The target is PaaE, a subunit of bacterial ring-1,2-phenylacetyl-CoA epoxidase, or possibly one domain of it: MLKNATLVVTLDGQMTTIDWKADELLLDALQAAGLNPPYSCRSGSCGACICTVESGDVEMRHNEVLDETDLAAGLVLACQSVARSSQVTVIF

The starting antibody Fv is: VH: QVQLQQPGAELVKPGASVKLSCKASGYTFTSYEMHWVKQRPGRGLEWIGRIIPSIEYIAYNEKFKSKATLTVDKPSSTAYMALSSLTSADSAVYYCARWDDRDGSTFQYWGQGTTLTVSS VL: QAVVTQESALTTSPGETVTLTCRSSTGAITEDQIVNWVQEKPDHLFTGLIGGISNRAPGVPARFSGSLIGDKAALTITGGQTEDEAIYFCALNYKARWVFGGGTKLTVL

The site consists mostly of target loops, around D12, N36 to A48, and E64 to L66, alongside strand residues such as I50 and L75. Binder residues carry H: or L: for the heavy or light chain, target residues have no prefix, and numbering runs sequentially along each chain shown. All structures here are predicted, and outcomes are computed from their interfaces rather than measured.

The first step combines H:E33L, H:R102F and L:N93V, and ranks far lower than the starting design, which remains the incumbent, or best so far. In CDR-H3, H:R102 forms a salt bridge with D12, hydrogen-bonds to the N36 backbone and lies against P38. Phenylalanine cannot supply those polar links. However, H:E33 near G47 and L:N93 against C46 change too, and the variant has no reliable pose, so the cause stays open.

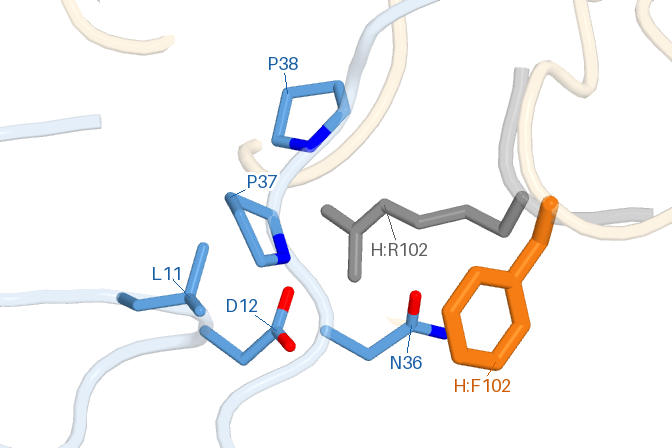
H:R102F is overlaid on the earlier pose near D12, N36 and P38, with the old side chain gray, the new one orange and target residues blue. Each close-up shows one of several predicted models, with close polar atoms joined by dashes; the text goes by what most predictions agree on, which may be fewer bonds.

With H:Y57W in CDR-H2, predicted affinity increases. Tryptophan keeps tyrosine's contacts with I50 and L75, reaches V65 and hydrogen-bonds to D70. Its larger ring and NH donor plausibly suit a hydrophobic patch with an acidic edge. Nearby, H:R50 shifts its hydrogen bond from the backbone of G47 to that of C46, and H:I55 loses contact with C51. This variant becomes the incumbent.

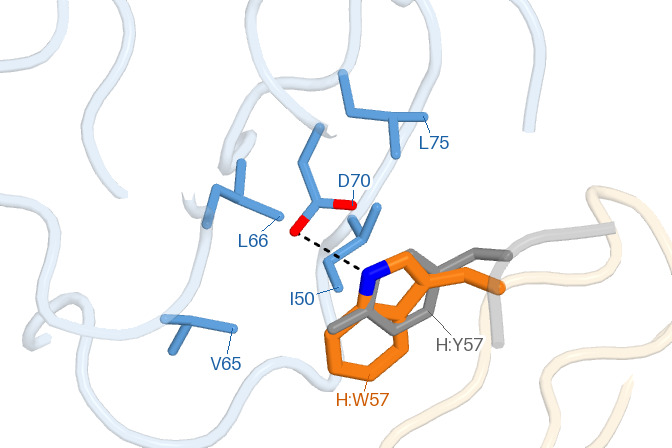
H:Y57W is shown with I50, V65, D70 and L75.

Pairing H:I55Y with H:W99Q gives a large predicted loss. In the incumbent, H:I55 rests on I50, while H:W99 only grazes S40 and A48. The variant cannot be placed with confidence, and this step alone cannot separate the replacements.

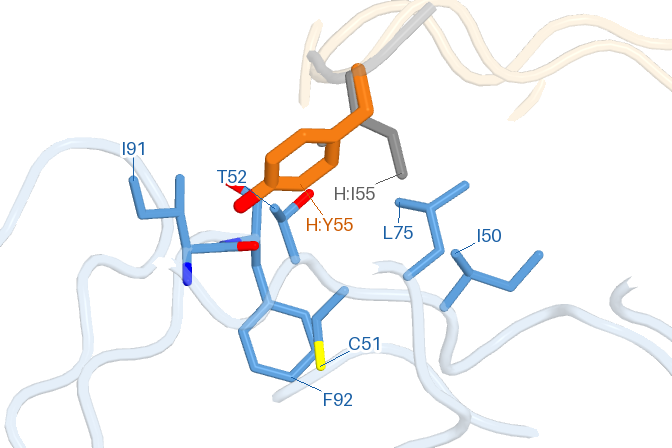
H:I55Y is overlaid on the earlier pose near I50, L75 and I91.

Next comes H:T106Y, which ranks about level and is not kept. Neither side chain makes a steady target contact from this CDR-H3 position, which probably explains the indifference.

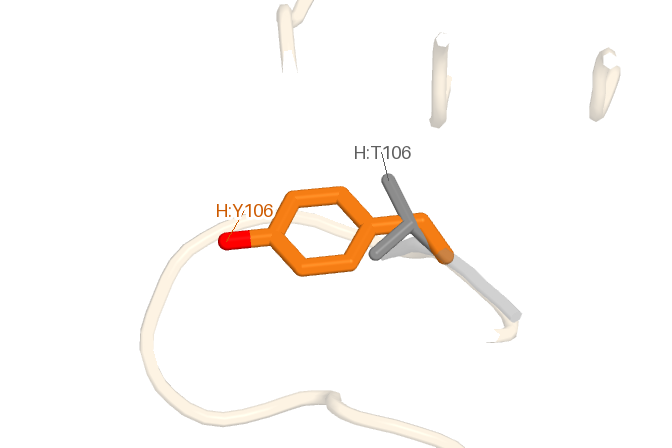
H:T106Y is shown with no target residue close enough to draw.

L:N93D, in CDR-L3, is far inferior by the score. Both side chains sit against C46, and the variant even adds contacts through H:W57 and L:K95, so the contacts do not explain the result. One possibility is that a negative charge is costly to shield from water here.

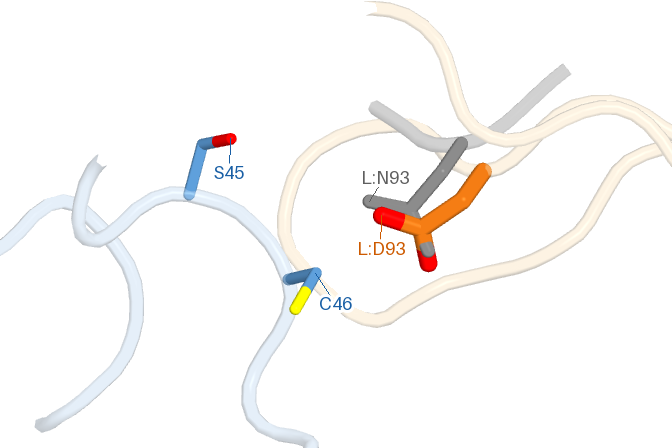
L:N93D is shown beside S45 and C46.

When H:I55Y is made alone, predicted affinity decreases sharply. Isoleucine's packing against I50 gives way to a complex with no dependable pose, suggesting that a long aromatic side chain fits poorly beside the target's strands. This replacement could by itself account for the earlier loss with H:W99Q.

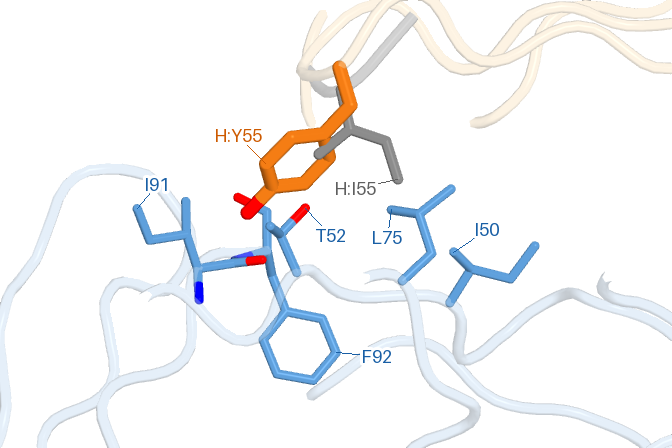
H:I55Y is overlaid on the earlier pose among I50, T52, L75 and F92.

The step to L:A96Y ranks far lower. Tyrosine retains alanine's backbone hydrogen bond with S45 and its contact with V65, and also reaches C46. Meanwhile L:N93 loses C46 and L:I34 loses S40, although H:R50 regains its bond to G47. The ring may win its own contact by displacing its light-chain neighbours.

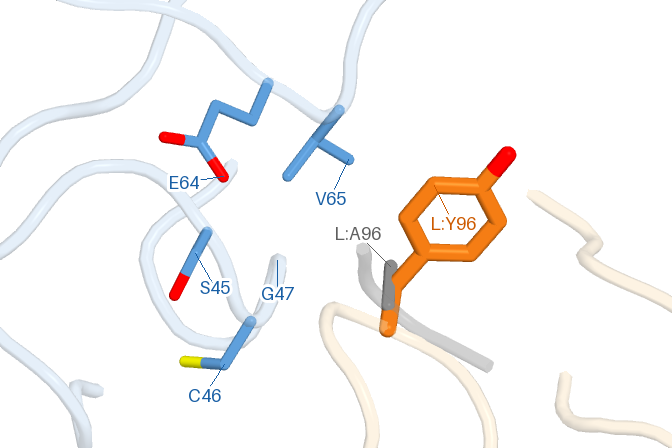
L:A96Y is shown with S45, C46 and V65.

H:S54F brings a large predicted loss. The incumbent's serine just brushes F92, whereas phenylalanine lies against both I91 and F92. That added packing does not explain the outcome, though this CDR-H2 position may prefer something small or polar.

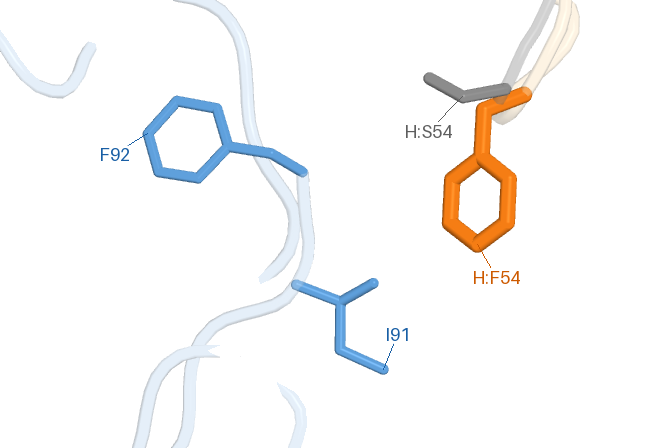
H:S54F is shown beside I91 and F92.

With H:I52R, predicted affinity is essentially unchanged. Isoleucine's packing against I50 is exchanged for hydrogen bonds to the backbones of A48 and I50. The polar and hydrophobic arrangements appear to be worth about the same, and the incumbent keeps isoleucine.

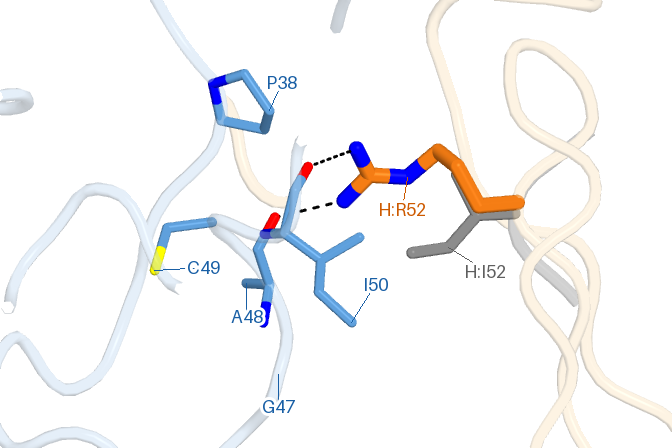
H:I52R is shown with G47, A48 and I50.

Together, H:R50P, H:I55H and H:S105T are far inferior by the score. The original residues provide a hydrogen bond to the C46 backbone, packing against I50 and a hydrogen bond to S40, respectively. Proline cannot replace arginine as a donor and may distort the chain, but with several replacements and no trustworthy pose, none can be singled out.

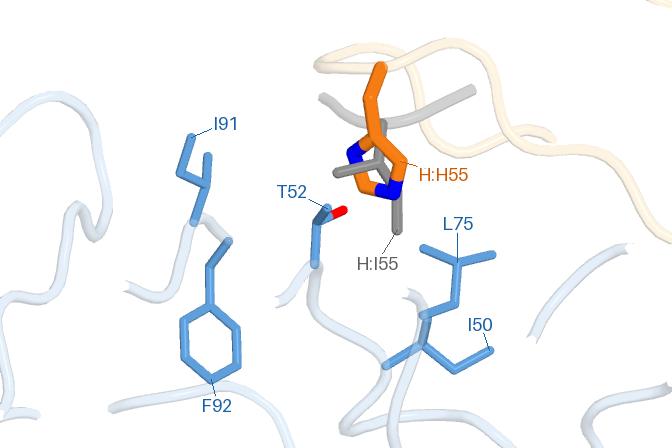
H:I55H is overlaid on the earlier pose near I50, L75 and I91.

The next step joins H:I55L to H:R102L, and predicted affinity decreases steeply. No convincing pose emerges. Leucine keeps H:55 hydrophobic but changes the shape offered to I50, and at H:102 it cannot reproduce the polar links to D12 and N36. Both variants lacking H:R102 fare badly, which suggests that it matters, although neither isolates it.

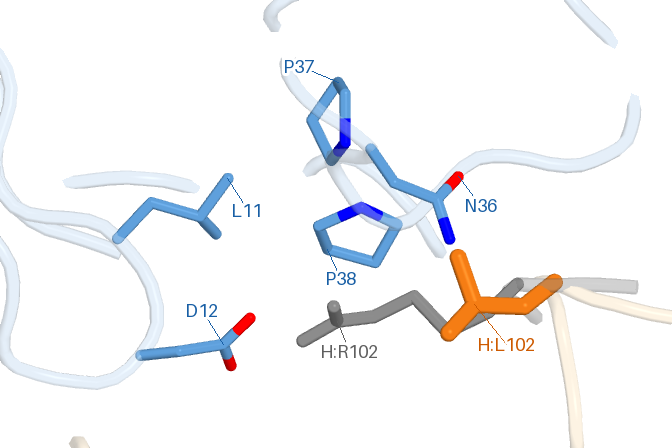
H:R102L is overlaid on the earlier pose near D12, N36 and P38.

Combining H:I55V, L:Q33H and L:I34V leaves the ranking about the same, so the incumbent stands. At H:55, packing moves from I50 to L75. Valine at L:34 keeps S40 and C41 and adds C46, while L:33 has no lasting contact in either form. Trimming isoleucine to valine preserves a branched hydrophobic shape, which may be why the set is tolerated.

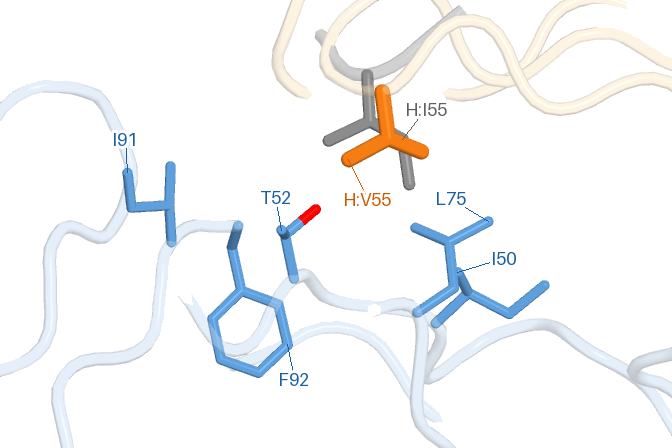
H:I55V is shown with I50, T52 and L75.

H:D101N with H:D103Y yields a predicted gain. Asparagine at H:101 keeps the P38 contact and the backbone hydrogen bond with Y39, but gives up packing against A48. Tyrosine at H:103 hydrogen-bonds to N36, where aspartate has no steady partner, and H:W99 settles against S40 and A48. The new contacts or the reduced negative charge on CDR-H3 could be responsible. Both replacements pass into the incumbent, with their separate shares unknown.

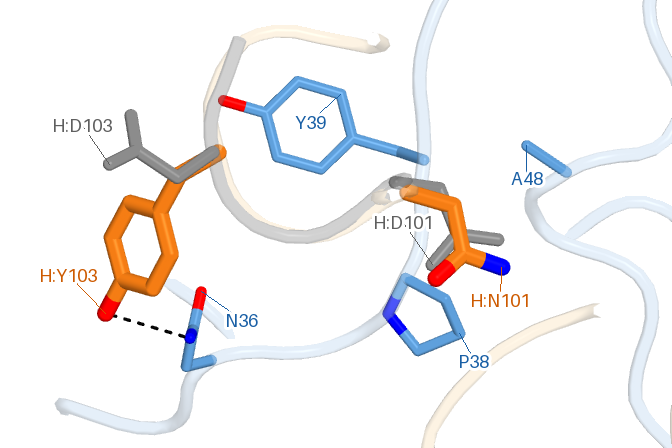
H:D101N and H:D103Y are shown with N36, P38, Y39 and A48.

The pair H:R50K and H:S105T ranks far lower. Lysine only skims C46 and G47, losing arginine's hydrogen bond to the C46 backbone, and threonine touches S40 without serine's hydrogen bond. L:A96 also loses its backbone bond with S45, though L:K95 gains contact with E64. Keeping a charge or a hydroxyl is apparently not enough when hydrogen bonds depend on exact geometry.

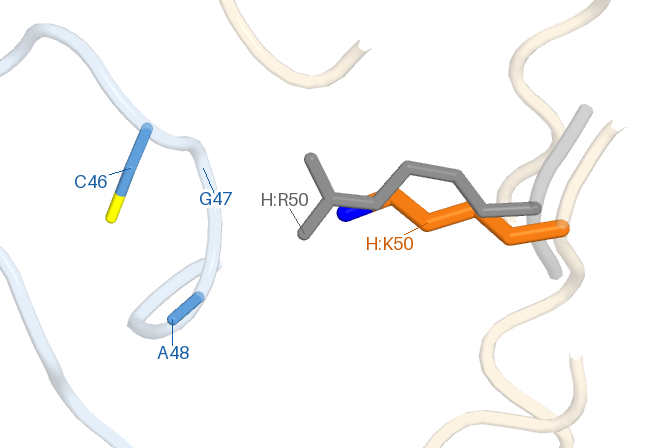
H:R50K is shown beside C46, G47 and A48.

Making H:W57Y, H:N101Y and L:A96Q at once produces a large predicted loss. Tyrosine at H:57 still meets I50, D70 and L75 but no longer V65. Tyrosine at H:101 lies against P37 and P38 without the backbone bond to Y39, while glutamine at L:96 adds contacts with C46 and G47. Elsewhere, H:R50 loses its bond to C46, and H:R102 lets go of N36 and P38. Disrupted hydrogen bonding to the target backbone is a plausible cause, but it cannot be traced to one replacement.

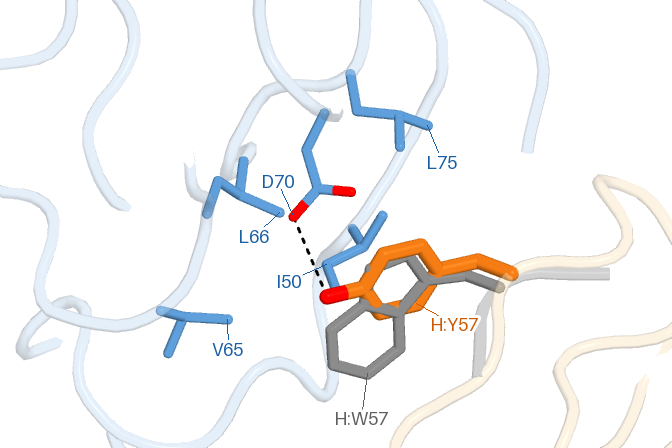
H:W57Y is shown with I50, V65, D70 and L75.

A variant carrying H:S31R, H:I55V and L:V35A is superior by the score and becomes the incumbent. In CDR-H1, arginine turns serine's hydrogen bond with D12 into a salt bridge with added packing. Valine at H:55 only brushes I50 and its neighbours, and L:35 makes no steady target contact before or after. H:W57 now reaches L66, L:D32 hydrogen-bonds to S43 and L:N93 to the S45 backbone, while L:I34 loses S40. The charge pairing is an attractive explanation, but the other replacements may contribute by adjusting the fit.

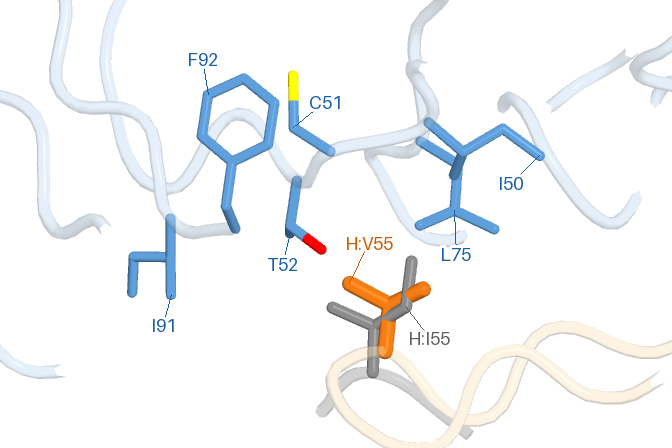
H:I55V is shown among I50, C51, T52, L75, I91 and F92.

The best design overall carries H:S31R, H:I55V, H:Y57W, H:D101N, H:D103Y and L:V35A, and ranks far higher than the start: VH: QVQLQQPGAELVKPGASVKLSCKASGYTFTRYEMHWVKQRPGRGLEWIGRIIPSVEWIAYNEKFKSKATLTVDKPSSTAYMALSSLTSADSAVYYCARWDNRYGSTFQYWGQGTTLTVSS VL: QAVVTQESALTTSPGETVTLTCRSSTGAITEDQIANWVQEKPDHLFTGLIGGISNRAPGVPARFSGSLIGDKAALTITGGQTEDEAIYFCALNYKARWVFGGGTKLTVL

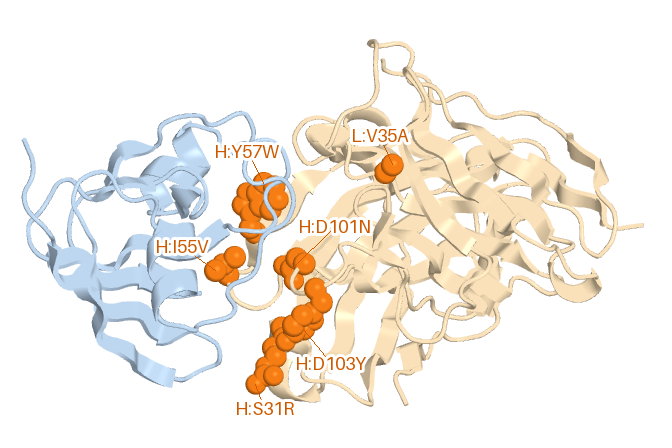
The whole final complex is shown with the target pale blue, the binder pale orange and side chains that differ from the start as orange spheres.

Against this target, the predictions favor a binder that combines hydrophobic coverage with well-placed polar groups. Tryptophan at H:57 covers I50, V65, L66 and L75 while bonding to D70, and is the only gain isolated to one replacement. Arginines at H:31 and H:102 pair with D12, asparagine at H:101 and tyrosine at H:103 follow the N36 to Y39 stretch, and H:W99 rests against S40 and A48. Support for these choices comes from combined replacements.

Along the loop from S40 to G47, the predictions favor preserving the hydrogen bonds of H:R50 and H:S105, with neutral asparagine at L:93, small alanine at L:96 and a branched hydrophobic residue at L:34. Beside the strands, they favor serine at H:54 and isoleucine or valine at H:55, while H:52 accepts isoleucine or arginine. They disfavor aromatic bulk at H:54, H:55 and L:96, a negative charge at L:93, and extra packing that comes at the expense of hydrogen bonds to the target's backbone.